The target is a pterin-binding domain-containing protein from Flavobacteriales.

Target sequence: MLDPGFGFSKTVDQNYELMNNLEHFSKLNQPFLVGFSRKSMIYKVLNSSAKEALNGTTVLNTIGLLKGASVLRVHDVKEAREVITLVEKIKT

Starting minibinder: DREENERKAYRVLMQLIREHPGSKFILPDRRDPKSGEVRFYIVRFDPDGSESVKIDVLDYLAAQ

In silico complex, binder last:
């Protein structure tokens, strides 16, 4: 299972470049995990804080699933459950 | 330790992904604060998006 490693070791722009290329892992037929949970790649773009980053986390979790992520690593479990339920409902 | 428990969780996830094609998973990033134990659990969702099961990682490995 691949873990792309979103986080502080990368600049904000590098994290979004990685985000834009997530479907590449799906094309390799290898499952991958995403973990965005309130990271600085969210709140620095929104000019806010980790405390206020829940909505942005939900947005990126949704996009990650649409690009083929198999696993969401999260702090906000309730919101992640909601994302999976709705995204998978679209597919059925 | 936490790093080893994370590796165990990833091993279980790989097995569950193989056994349940089309399923999606949640791995919580924090231990259960009520128990005080450092235990990971995994939430599995069936392909229709319904939540199917909550899996304790150590219990799953012990049952192999």
């Amino acid at each position: 299972m691949l873990d792309p490693g979103f986080g502080f070791s990368k600049t904000v722009d590098q994290n979004y470049e990685l985000m834009n290329n997530l479907e590449h892992f799906s094309k390799l037929n290898q499952p991958f995990l995403v973990g965005f949970s309130r990271k600085s790649m969210i709140y620095k773009v929104l000019n806010s804080s980790a405390k206020e980053a829940l909505n942005g986390t939900t947005v990126l979790n949704t996009i990650g699933l649409l690009k083929g992520a198999s696993v969401l690593r999260v702090h906000d479990v309730k919101e992640a459950r909601e994302v999976i339920t709705l995204v998978e409902k679209i597919k059925t | 330790d936490r790093e080893e428990n994370e590796r165990k969780a990833y091993r279980v996830l790989m097995q569950l992904i193989r056994e349940h094609p089309g399923s999606k998973f949640i791995l919580p990033d924090r231990r259960d604060p009520k128990s005080g134990e450092v235990r990971f659990y995994i939430v599995r969702f069936d392909p229709d998006g319904s939540e199917s099961v909550k899996i304790d990682v150590l219990d799953y490995l012990a049952a192999q």

All structures and outcomes here were computed predictions, and none was measured in a laboratory.

## Round 1: K54F

K54F, in the binder's third strand, came out ahead in the prediction and became the current lead. Neither side chain held a steady target contact, so the contacts did not explain the gain.

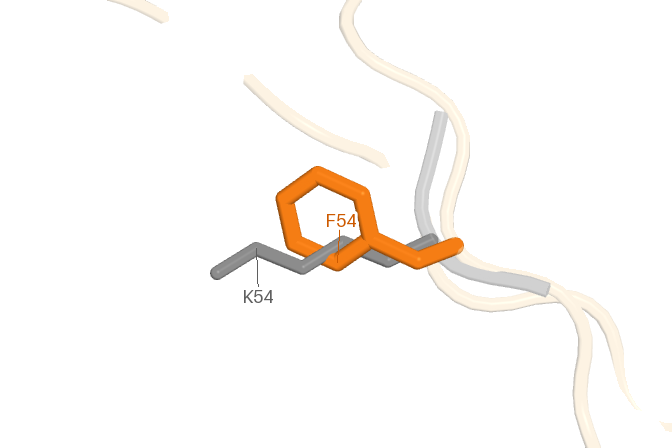
K54F, with the old side chain gray and the new orange; target residues, blue in other close-ups, are too distant to appear. Only one of the repeated predictions is pictured each time, with dashes for its possible hydrogen bonds; a bond that most other predictions lack is treated as absent in the text.

## Round 2: Y10M/L13D/I17V/F40Q

Y10M/L13D/I17V/F40Q made the design far less likely to bind, by the model. On the binder's first helix, Y10 had hydrogen-bonded to target D3 and R73, and L13 had rested against target M1 and V71. Neither replacement kept a steady contact, although V17 still packed. Putting a charged aspartate beside hydrophobic groups was one plausible cost.

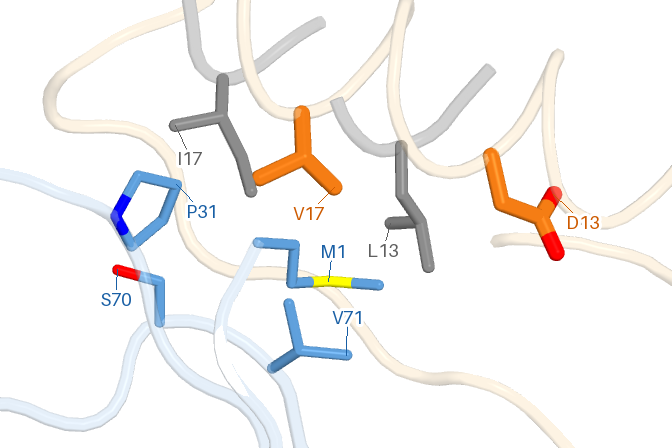
I17V and L13D with target M1, P31, S70 and V71.

## Round 3: K24Y/D29A/R30K/F45A

A much weaker binder was expected from K24Y/D29A/R30K/F45A. In the binder's first strand, A29 lost the aspartate's salt bridge to target R73 and its hydrogen bonds to target V74 and H75. In the second strand, A45 reached target I84 but no longer R81. The whole pose shifted, making blame hard to assign.

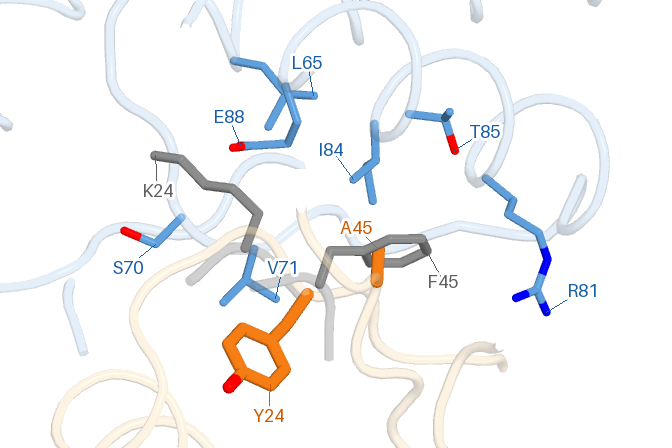
K24Y and F45A near target S70, R81 and I84.

## Round 4: S52A

S52A left the prediction essentially unchanged and was not kept. The third-strand serine's hydrogen bond to target R81 disappeared, while binder F54 settled against that arginine. The bond was apparently dispensable, or the new packing made up for it.

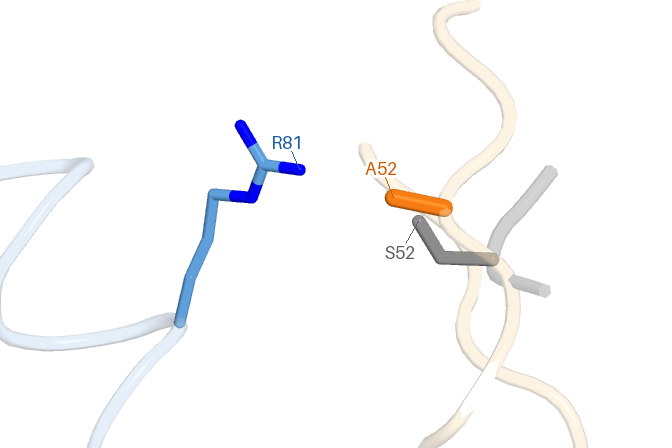
S52A beside target R81.

## Round 5: L13W/L27Y/D29Q/Y41I

L13W/L27Y/D29Q/Y41I fell far behind the current lead in the prediction. Binder W13 and Y27 kept their predecessors' partners, but neutral Q29 lost the salt bridge to target R73, and binder Y10 lost contacts with target L33 and R73. The larger rings may have disturbed neighboring side chains.

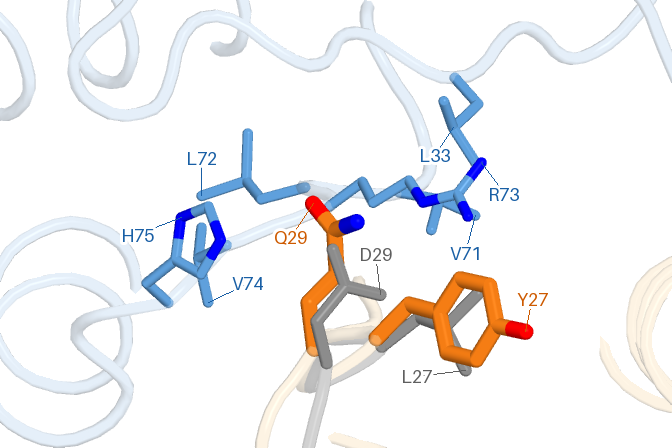
L27Y and D29Q with target L33 and V71 through H75.

## Round 6: Y10F/K24V/F45L/P47A

With Y10F/K24V/F45L/P47A, the model judged binding less likely. Lacking a hydroxyl, binder F10 still packed but made no hydrogen bonds to target D3 and R73. Binder V24 lost the lysine's bond to the target A69 backbone, whereas L45 kept the phenylalanine's partners. The polar losses may have added up.

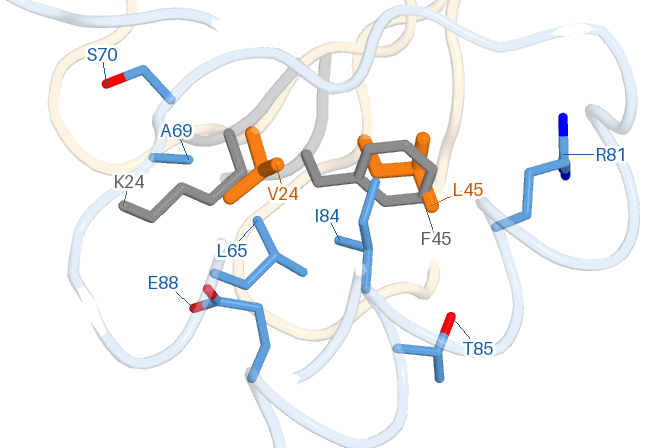
K24V and F45L near target A69, S70, R81 and I84.

## Round 7: P28F/F40I

P28F/F40I was expected to be a stronger binder and became the current lead. In the first strand, P28 had touched only target V77, while F28 reached target V74 as well. Binder I40 made no steady contact, so wider hydrophobic coverage by F28 was the likelier, though unproven, cause. Meanwhile, binder R30 gained a hydrogen bond to the target H75 backbone, and binder D29 lost its salt bridge.

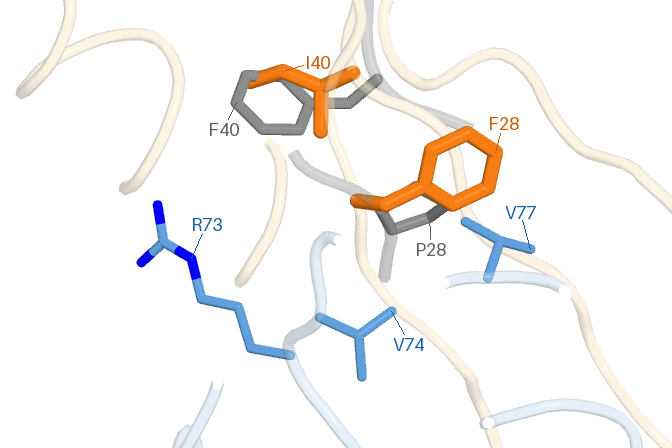
P28F and F40I with target R73, V74 and V77.

## Round 8: M14W/F25H

M14W/F25H came out level in the prediction and was dropped. Binder W14 kept contact with target P31 but not M1. Binder H25 preserved the backbone pairing with target S70 and L72, which does not require a particular side chain, and added a hydrogen bond to the S70 backbone without evident benefit.

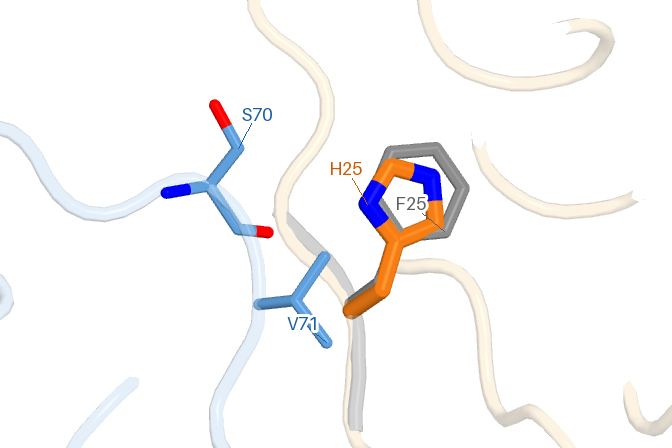
F25H with target S70 and V71.

## Round 9: Y10W/L13K/F25Y/P47N

The model rated Y10W/L13K/F25Y/P47N far less likely to bind. Binder W10 only grazed target M1 and lost target D3 and L33. Binder K13 left target V71 and lay against target M1 and L33, probably a poor setting for a charge. Binder Y25 kept the strand pairing, which pointed toward the helix mutations as the cause.

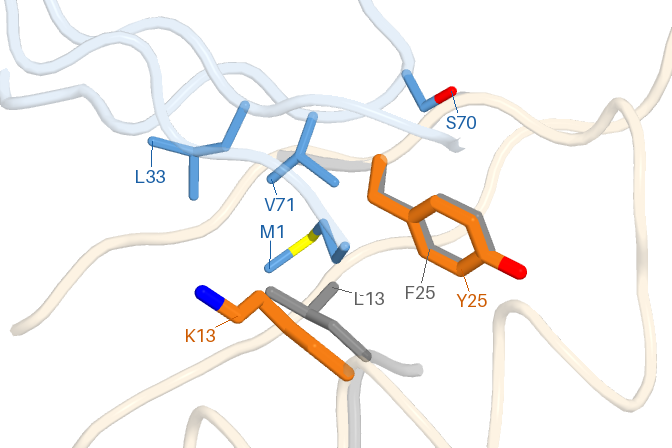
F25Y and L13K with target M1, L33, S70 and V71.

## Round 10: D29H

D29H made no appreciable difference to predicted binding, and the current lead stood. By now the aspartate had no steady target contact, and histidine merely brushed target H75, so there seemed little to lose.

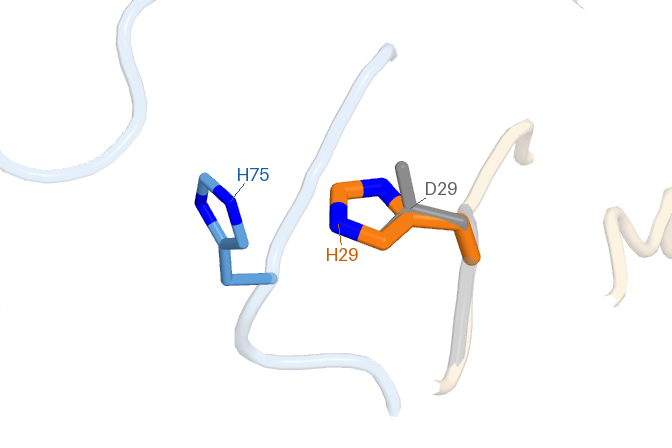
D29H beside target H75.

## Round 11: Y10D/F25I/D48N/S52K

Y10D/F25I/D48N/S52K was about as likely to bind as the current lead, by the model, and was not adopted. Binder D10 traded the tyrosine's contacts for a hydrogen bond to the target M1 backbone, while I25 still lay against target V71. Target R81 lost its bond to binder position 52 but gained a salt bridge with binder E51. Tyrosine at position 10 thus appeared replaceable, at least in this combination.

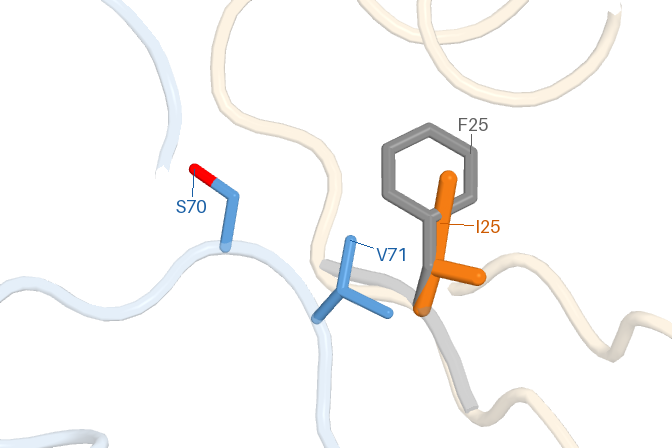
F25I with target S70 and V71.

## Round 12: I17M/F25K/R30V/P47H

The prediction put I17M/F25K/R30V/P47H far behind. Binder V30 lost the arginine's bond to target H75, but M17 and K25 kept the earlier contacts, leaving the size of the drop poorly explained. Lysine's charge may have been unwelcome against target V71, where histidine and isoleucine had been tolerated.

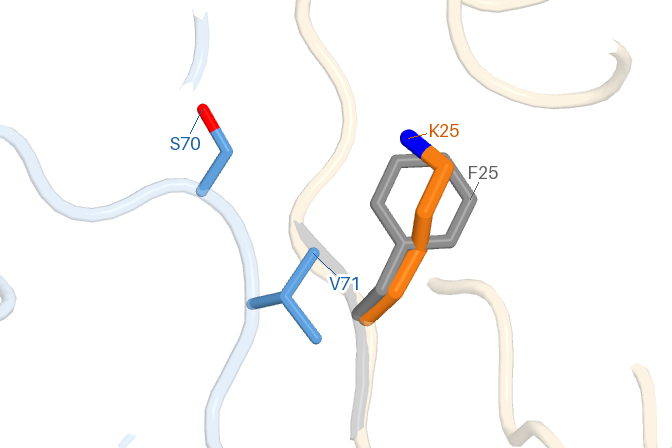
F25K with target S70 and V71.

## Round 13: M14D/D29H/I40F/V53A

M14D/D29H/I40F/V53A was more likely to bind, by the model, and became the current lead. On the helix, D14 exchanged packing against target M1 and P31 for a hydrogen bond to the M1 backbone. Binder H29 and the restored F40 touched the target only lightly, and A53 had no steady contact. Elsewhere, binder I17 regained target M1 and binder E51 formed a salt bridge with target R81, while binder R30 and S52 lost their hydrogen bonds. The D14 bond may have helped, but its effect was not isolated.

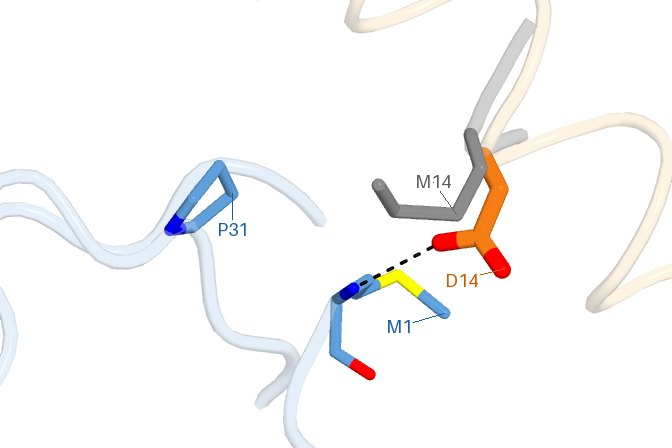
M14D with target M1 and P31.

## Round 14: I26R

I26R alone gave a far weaker predicted binder. The first-strand isoleucine had nestled against A80, R81 and I84 on a target helix; with arginine, the model could not place the binder reliably. A long, positive side chain probably fitted neither the space nor the chemistry of this largely hydrophobic site beside an arginine.

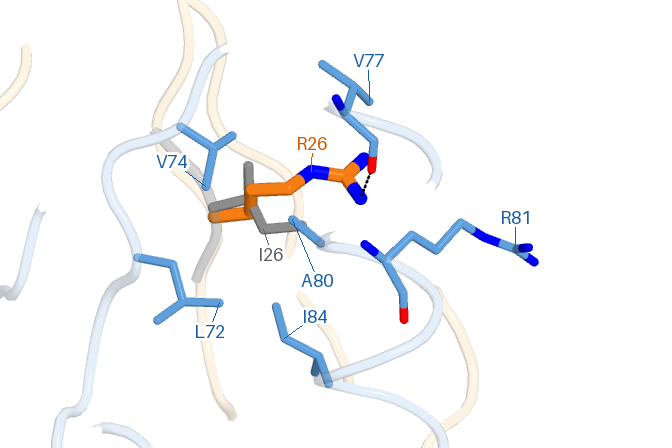
I26R among target L72, V74, V77, A80, R81 and I84.

## Round 15: F28P/F54K

F28P/F54K, which restored two starting residues, came out behind in the prediction. Binder P28 no longer reached target V74, and binder K54 brought a positive charge close to target R81. Both lost packing and repulsion could have contributed, in keeping with rounds 1 and 7.

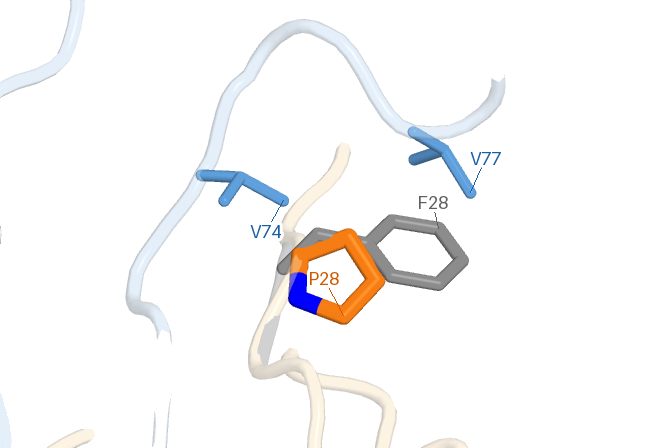
F28P with target V74 and V77.

## Round 16: R2W/K24H/F45W/F54E

Weaker binding was expected for R2W/K24H/F45W/F54E. Yet binder H24 gained a hydrogen bond to target E88, binder E54 formed a salt bridge with target R81, and binder W2 removed a like charge near target R73. Binder W45 kept the same partners. These favorable-looking contacts did not account for the decline.

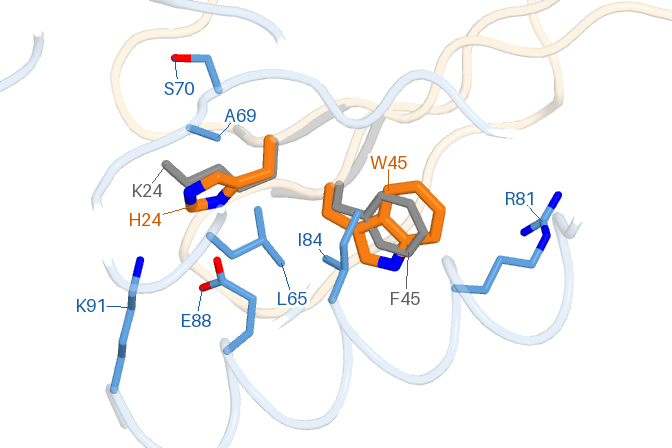
K24H and F45W near target L65, R81, I84 and E88.

## Round 17: K24R/F45M

K24R/F45M tied, roughly, with the current lead in the prediction and was not retained. Binder R24 added a salt bridge to target E88 and a hydrogen bond to the target L65 backbone, but remained near positive target K91. Binder M45 covered target R81 and I84 as phenylalanine had. The extra polar contacts brought no clear net gain.

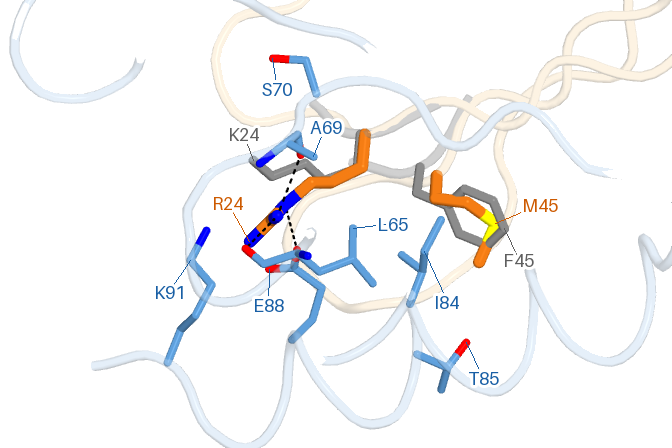
K24R and F45M near target L65, I84, E88 and K91.

## The resulting design

The best design was that of round 13, far ahead of the start in the prediction and with a confidently modelled interface. It carried M14D/P28F/D29H/V53A/F54K.

Final sequence: DREENERKAYRVLDQLIREHPGSKFILFHRRDPKSGEVRFYIVRFDPDGSESAFIDVLDYLAAQ

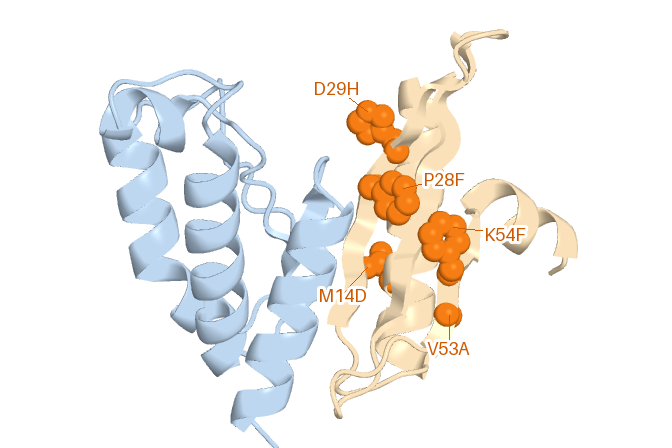
The final complex, with the target pale blue, the binder pale orange and side chains that differ from the start as orange spheres.

## What the target wanted

The predictions favored a binder strand whose positions 25 and 27 paired with the backbone of target S70, L72 and V74, supported by hydrophobic side chains. Binder I26, against the target helix, had the clearest support. The preferred design also placed F28 over target V74 and V77, an uncharged residue at 25 against target V71, and a sizeable nonpolar residue at 45 against target R81 and I84. At binder position 54, phenylalanine outdid lysine.

On the binder helix, the predictions favored L13 and I17 over the patch formed by target M1, P31 and V71. Binder Y10 and D14 supplied hydrogen bonds, though both positions accepted alternatives, and binder E6 formed a salt bridge with target R73.

The clearest thing to avoid was arginine at binder position 26. Designs with a charged or bulky residue at 13, lysine at 25 or alanine at 45 also fared badly, though always alongside other mutations. Added salt bridges and hydrogen bonds did not reliably improve predicted binding.